A patch of exposed valine, leucine and alanine bordered by charged side chains poses a double problem for a binder, which has to cover the greasy center while finding suitable partners for the acids and bases around it. The target here, an IraD/Gp25-like domain-containing protein, offers such a site on a largely helical surface, and the binder is a nanobody. All structures and binding effects described here are computed, and none has been measured.

Target sequence: MVTIKDPIIEIEAGTALDSTAKEVYRNLQVLYNTVAGEQALDRDFGIDASILDHPQENAKVLLVAEYVRKTERYEPRASVARVEWTAGQSQDGTMTPKVVIELV

Starting nanobody: QVQLVETGGGLVQPGGSLRLSCTASGFSLSDYNSYWVRQAPGKGLEWLSGIDGRSGRTSYARSVKGRFTISRDNAKNTLYLQMNSLQPDDTAVYFCVKGREDEDDDIEEVYWGQGTQVTVSS

Co-folded model of the target and the binder:
Amino acid sequence: MVTIKDPIIEIEAGTALDSTAKEVYRNLQVLYNTVAGEQALDRDFGIDASILDHPQENAKVLLVAEYVRKTERYEPRASVARVEWTAGQSQDGTMTPKVVIELV
Amino acid sequence: QVQLVETGGGLVQPGGSLRLSCTASGFSLSDYNSYWVRQAPGKGLEWLSGIDGRSGRTSYARSVKGRFTISRDNAKNTLYLQMNSLQPDDTAVYFCVKGREDEDDDIEEVYWGQGTQVTVSS
Repeated sequence: MVTIKDPIIEIEAGTALDSTAKEVYRNLQVLYNTVAGEQALDRDFGIDASILDHPQENAKVLLVAEYVRKTERYEPRASVARVEWTAGQSQDGTMTPKVVIELV
Repeated sequence: QVQLVETGGGLVQPGGSLRLSCTASGFSLSDYNSYWVRQAPGKGLEWLSGIDGRSGRTSYARSVKGRFTISRDNAKNTLYLQMNSLQPDDTAVYFCVKGREDEDDDIEEVYWGQGTQVTVSS
């Protein structure tokens, strides 16, 4: 069984440090750390936890697609540039996605 | 018997173009989300682009947006990736992936093609 941890969010280099960037960062933290289906008024908000029931390589693909779609829907000031995967401490089967964000 | 078969890979010079094809059988592309994913030598999997099954809405990783175009032909049940302005960093095995339906179907499995090699070298 592979454990995928909550994502690290990184704003891509060259982005001006301003209140918009901080607001987008906080909004994405909430979005990416909410399980979809837990918000009664908007069951699509958040990340679909059933993705984690898939084998690791399938889960990675589905999860990237989920981050891209949910970011486009819920924080359109951001665009997912890429997702990087932290492999260095994964002897226990733990992987951490780093979601690299570009402000639009 | 779900099956995905990629074709169209090959050797191309920097700045060149290729079109990859992925013929699906055992399911209809219009019912499921589909993706292109690549794996460069010694690197992890990189999601590139997706197309929603029913809506046909497309999405792209920023690294390929504007250079790559995903499309499909539902009559031929074939997914395409048009790749323009190719650079050496685009060298990878490219996979076609069947994702899940947007509607709830908890049993749906993810399927991969065998991959097709794209090599960009001067």

Residues are numbered sequentially along each chain, not by an antibody scheme. In the starting model, the binder's Tyr35, Val37 and Trp47 together cover target Val61, Val64, Ala65 and Val68. Binder Arg62 and Arg100 form salt bridges with target Glu102 and Asp48, respectively. Each design is built on and compared with the reference, the best design so far, initially this nanobody.

The first design, Ser59Lys + Arg100Asn + Val110Thr, is predicted to be deleterious. In the reference, binder Arg100 pairs with target Asp48 and hydrogen-bonds to Ser50, while binder Val110 rests against target Asn58 and Leu62. Losing that charge and nonpolar surface could both matter, but the variant cannot be placed reliably.

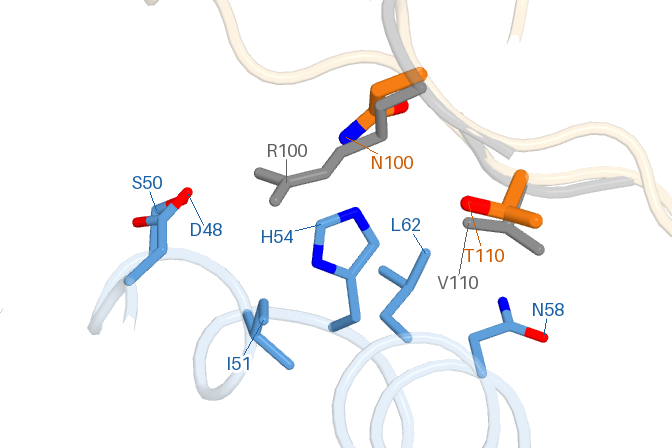
Val110Thr and Arg100Asn overlaid on the reference pose near target Asp48, Ser50, Asn58 and Leu62, with old side chains gray, new ones orange and target residues blue. Throughout, dashed lines are the polar contacts of just the one model drawn; the description keeps to bonds found in a majority of the models.

Ser59Gly + Val97Ser + Glu108Ser is also predicted to be deleterious. The original side chains only graze the target, at Val68 and Glu72, Val61, and His54, respectively. With the new pose uncertain, these slight contacts do not explain the loss.

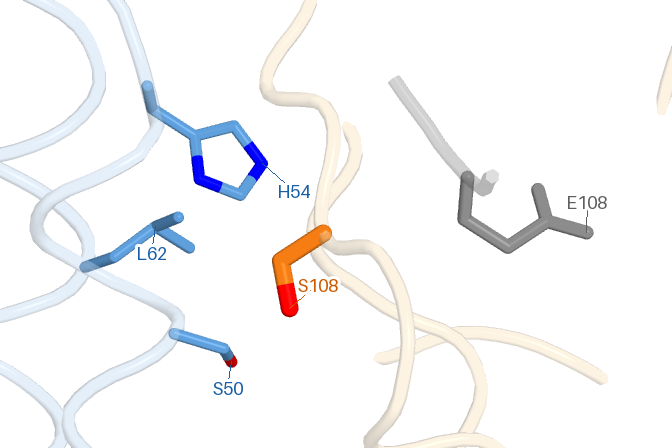
Glu108Ser overlaid on the reference pose, with target Ser50, His54 and Leu62.

On its own, Val110Gln is predicted to be deleterious. A longer, polar amide may fit poorly where valine meets target Asn58 and Leu62, though no dependable pose is available to check this.

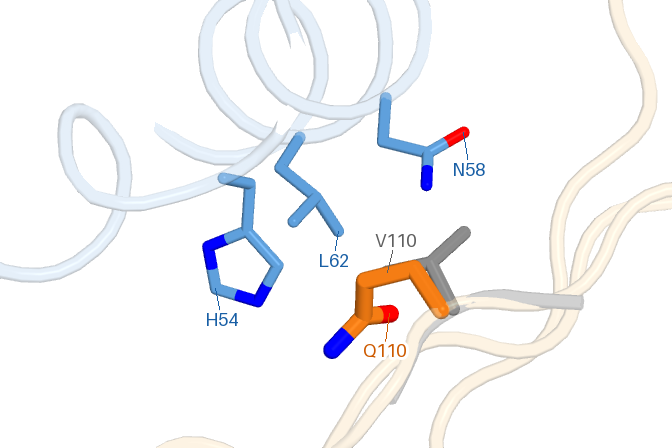
Val110Gln with target His54, Asn58 and Leu62.

Leu29Phe + Asn33Ile + Asp52Glu is predicted to be beneficial and becomes the reference. None of the old residues holds a steady target contact. Now binder Ile33 and Glu52 both lie against target Arg69, and Glu52 forms a salt bridge with it, plausibly because glutamate reaches one carbon farther than aspartate. Binder Phe29 makes no lasting contact. The pose also shifts, costing binder Trp112 its hydrogen bond to target Asn58, so no single replacement can take the credit.

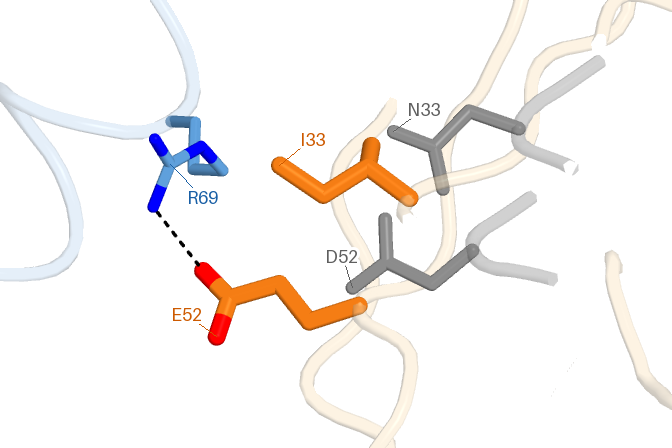
Asp52Glu and Asn33Ile with target Arg69.

For Tyr35Phe + Glu52Asp + Ile107Val, the predicted effect is strongly deleterious. It removes a hydroxyl from the ring covering target Leu62 and Ala65, shortens the acid paired with target Arg69, and trims a side chain that brushes target Ser50. The pose becomes uncertain, and the three effects cannot be separated.

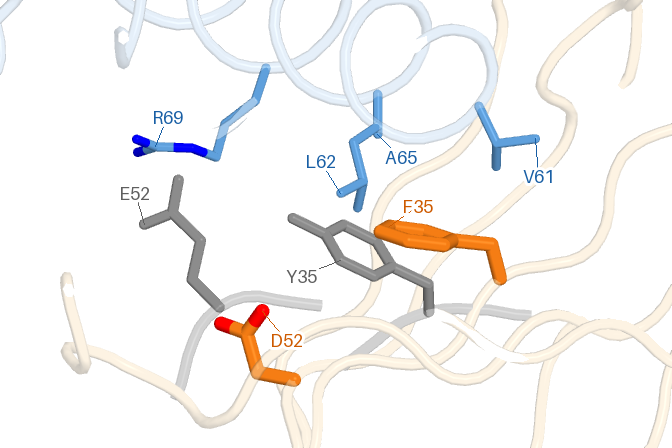
Tyr35Phe and Glu52Asp with target Val61, Leu62, Ala65 and Arg69.

Glu103Asn + Asp105Ala + Asp106Arg is predicted to be neutral and is not kept. These positions in the binder's CDR3 loop lack steady target contacts both before and after, which may be why they tolerate so large a change in charge.

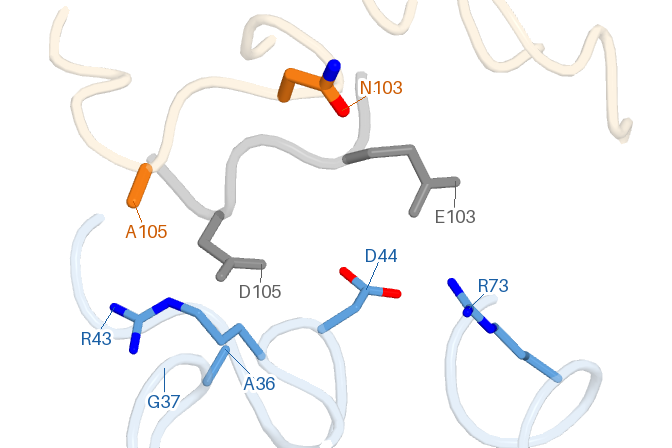
Asp105Ala and Glu103Asn with target Ala36, Gly37, Arg43, Asp44 and Arg73.

In the same loop, Glu108Asn is predicted to be beneficial and is carried forward. Neither side chain engages the target consistently. Binder Arg100 gains packing against target Ser50, so the effect may be indirect, but the contacts leave the cause open.

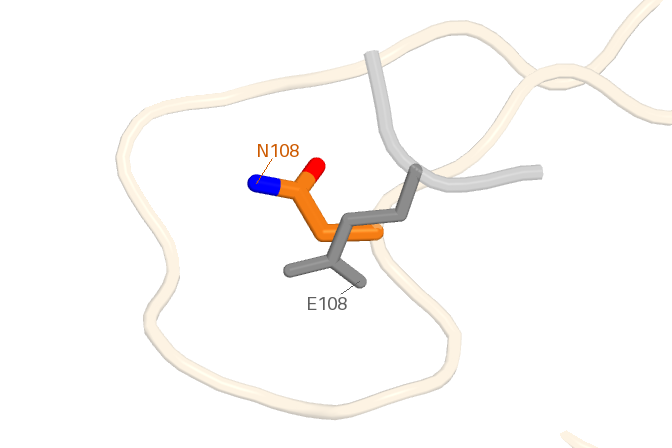
Glu108Asn, with no target residue close enough to draw.

Tyr35Trp + Arg100Gln + Val110Thr is predicted to be strongly deleterious. It enlarges the ring beside target Leu62 and Ala65, removes the charge facing target Asp48, and makes the side chain at target His54 and Leu62 more polar. Any of these could contribute, and no reliable pose emerges.

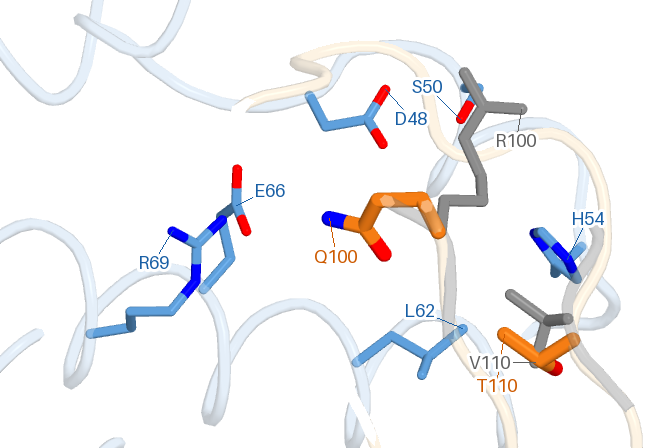
Val110Thr and Arg100Gln overlaid on the reference pose, with target Asp48, Ser50, His54 and Leu62.

The single replacement Glu52Gln is predicted to be strongly deleterious too. Glutamine has about the length of glutamate but no charge, and the salt bridge to target Arg69 gives way to a glancing contact. In the shifted pose, binder Arg100 also approaches that arginine, like charge against like. Reach alone appears insufficient here.

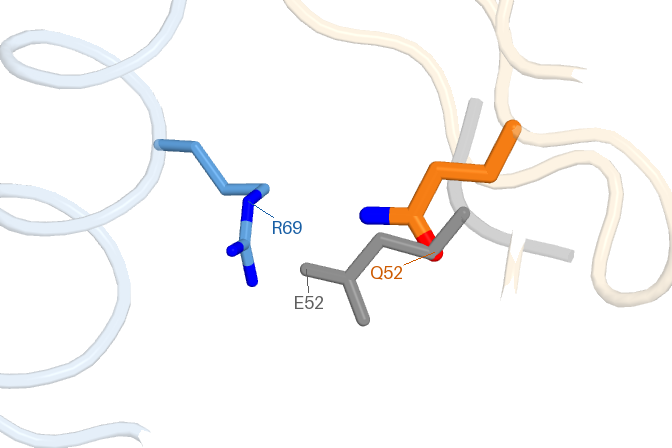
Glu52Gln with target Arg69.

Removing the side chain with Glu52Gly is likewise predicted to be strongly deleterious. Both the packing and the salt bridge with target Arg69 disappear. The pose moves and binder Arg62 picks up a salt bridge with target Glu12, which apparently does not compensate.

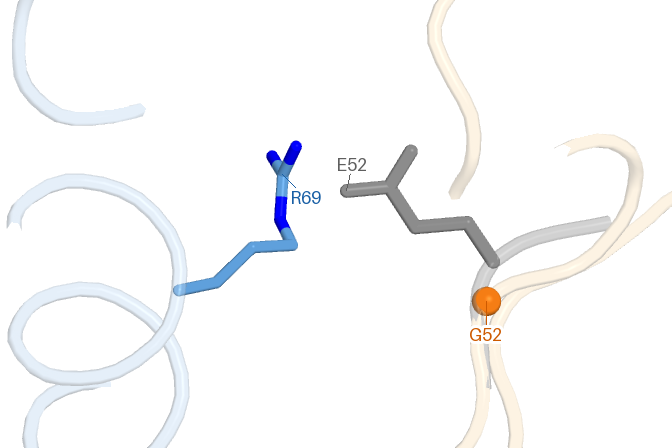
Glu52Gly with target Arg69.

Tyr35Val is predicted to be strongly deleterious. A short, branched side chain probably cannot stand in for tyrosine over target Leu62 and Ala65, although the variant's placement is unresolved.

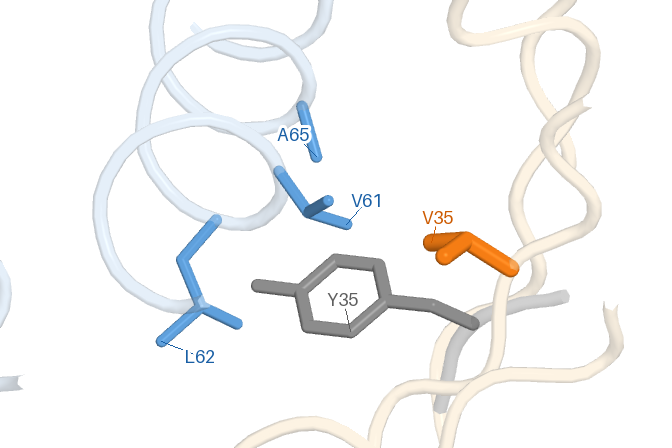
Tyr35Val with target Val61, Leu62 and Ala65.

The prediction for Tyr35Phe is also strongly deleterious. Phenylalanine keeps the ring that meets target Leu62 and Ala65, yet it too yields no trustworthy pose. This suggests that the whole tyrosine matters, hydroxyl included, though the contacts identify no hydrogen-bond partner for it on the target.

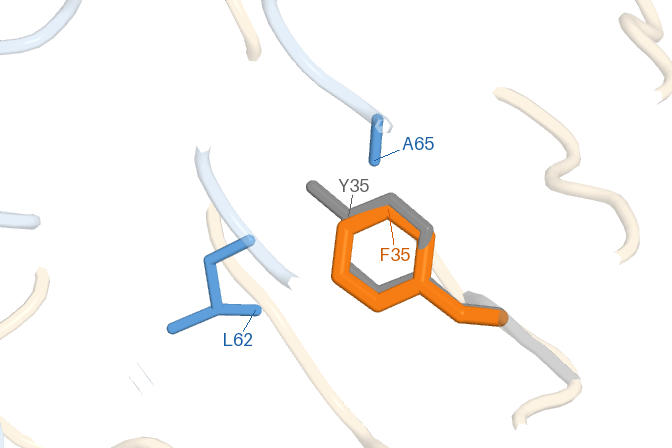
Tyr35Phe overlaid on the reference pose, with target Leu62 and Ala65.

Gly99Tyr is predicted to be strongly beneficial and joins the reference. Where glycine has no steady contact, the tyrosine lies against target Ile51 and Leu62 and hydrogen-bonds to target Asp48. A nonpolar ring with a polar tip seems well suited to this boundary between greasy and charged surface. Binder Tyr35 also gains contact with target Arg69, while binder Glu52 loses its packing there but keeps the salt bridge.

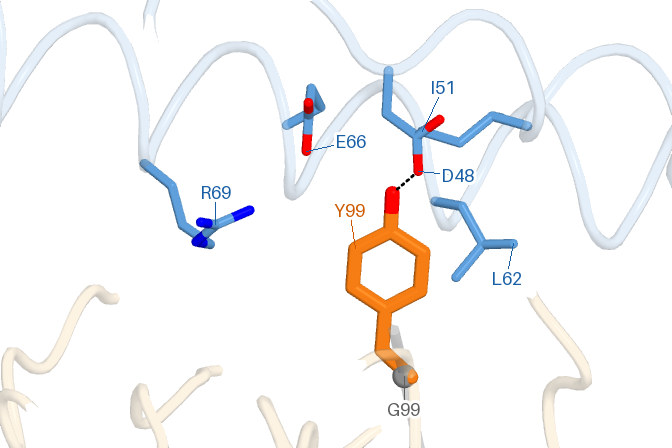
Gly99Tyr with target Asp48, Ile51, Leu62, Glu66 and Arg69.

Tyr99Gly + Arg100His + Asn108Asp is predicted to be strongly deleterious. The tyrosine's contacts vanish, and histidine only skims target Asp48 and Arg69, so Asp48 loses both its hydrogen bond and its salt bridge. Binder position 108 grazes target His54 either way, making the other two replacements the likelier causes.

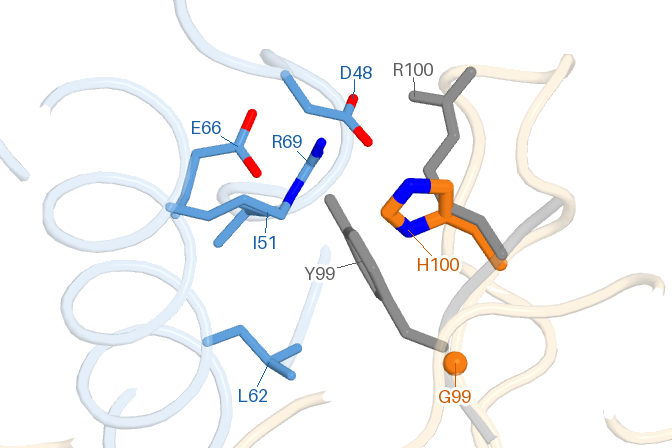
Tyr99Gly and Arg100His with target Asp48, Ile51, Leu62, Glu66 and Arg69.

In CDR2, Ser59Arg is predicted to be deleterious. Serine hardly reaches target Val68, Arg69 and Glu72, whereas arginine presses against all three and forms a salt bridge with Glu72. However, the pose shifts, and target Arg69 loses its salt bridge to binder Glu52 and its contact with binder Tyr35. The new interactions seem to be worth less than those they displace.

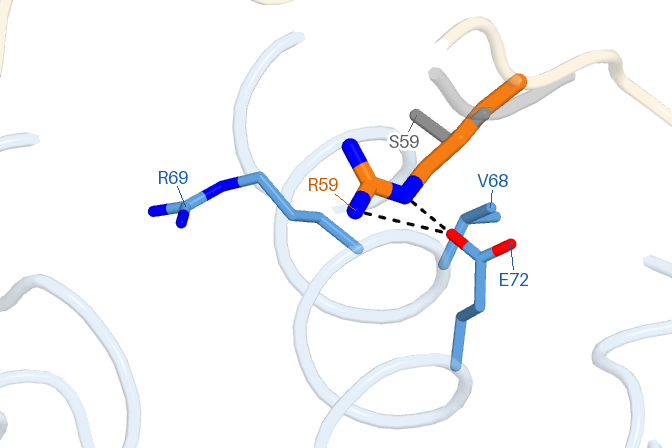
Ser59Arg with target Val68, Arg69 and Glu72.

At the same position, Ser59Tyr is predicted to be neutral, so serine stays. The ring contacts target Arg69 and Glu72, and binder Glu52 regains packing against Arg69 while binder Tyr35 loses it. This looks like an even trade.

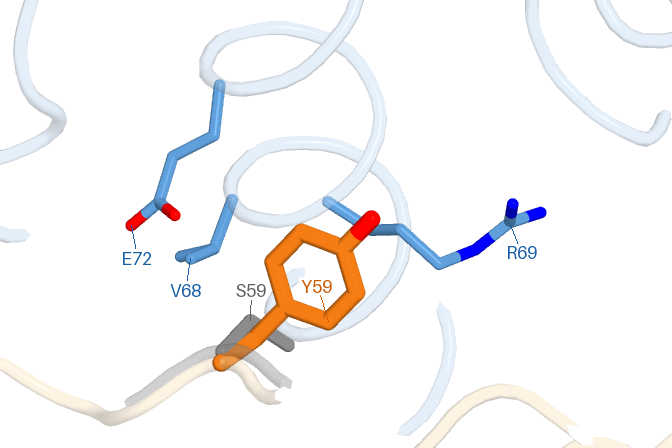
Ser59Tyr with target Val68, Arg69 and Glu72.

Asn108Asp is predicted to be neutral as well and is not adopted. Only a faint contact with target His54 is lost. Because an acid is tolerated here, the earlier benefit of Glu108Asn is hard to attribute to charge removal alone.

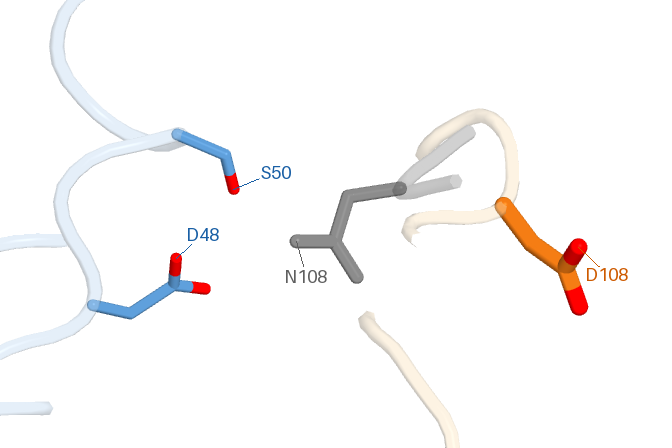
Asn108Asp with target Asp48 and Ser50.

The best design overall carries Leu29Phe + Asn33Ile + Asp52Glu + Gly99Tyr + Glu108Asn. Together these replacements are predicted to be strongly beneficial relative to the start, and the interface is modelled with confidence.

Final sequence: QVQLVETGGGLVQPGGSLRLSCTASGFSFSDYISYWVRQAPGKGLEWLSGIEGRSGRTSYARSVKGRFTISRDNAKNTLYLQMNSLQPDDTAVYFCVKYREDEDDDINEVYWGQGTQVTVSS

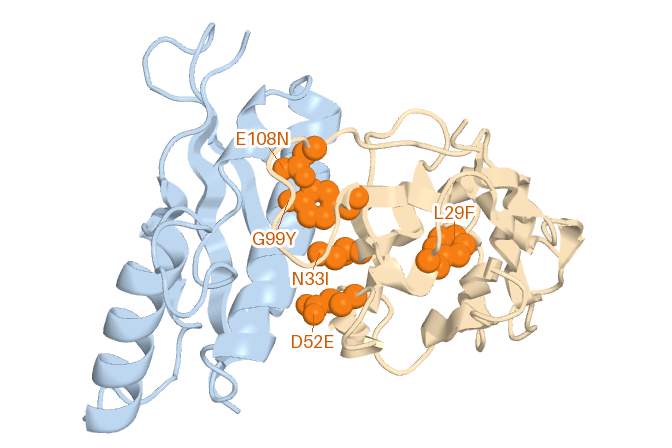
The whole final complex, with the target pale blue, the binder pale orange and side chains that differ from the start as orange spheres.

The predictions favor a binder that covers this target's nonpolar center and matches the charges at its edge. The binder's framework residues Val37, Leu45 and Trp47 cover target Val61, Val64, Ala65 and Val68, and binder Arg62 pairs with target Glu102, though none of these is varied here. Among the positions tested, the clearest preferences are for tyrosines at binder 35 and 99, both against target Leu62, and for glutamate at binder 52, with the charge and reach to meet target Arg69. Arginine at binder 100, facing target Asp48, also looks worth keeping, although it is only replaced in combinations. Valine is favored over glutamine at binder 110, and asparagine over glutamate at 108.

The predictions argue against replacing binder Tyr35, even with phenylalanine, neutralizing binder Glu52, or leaving target Asp48 without partners. Larger side chains at binder 59 add contacts without predicted benefit, and a new salt bridge there appears a poor exchange for the one to target Arg69.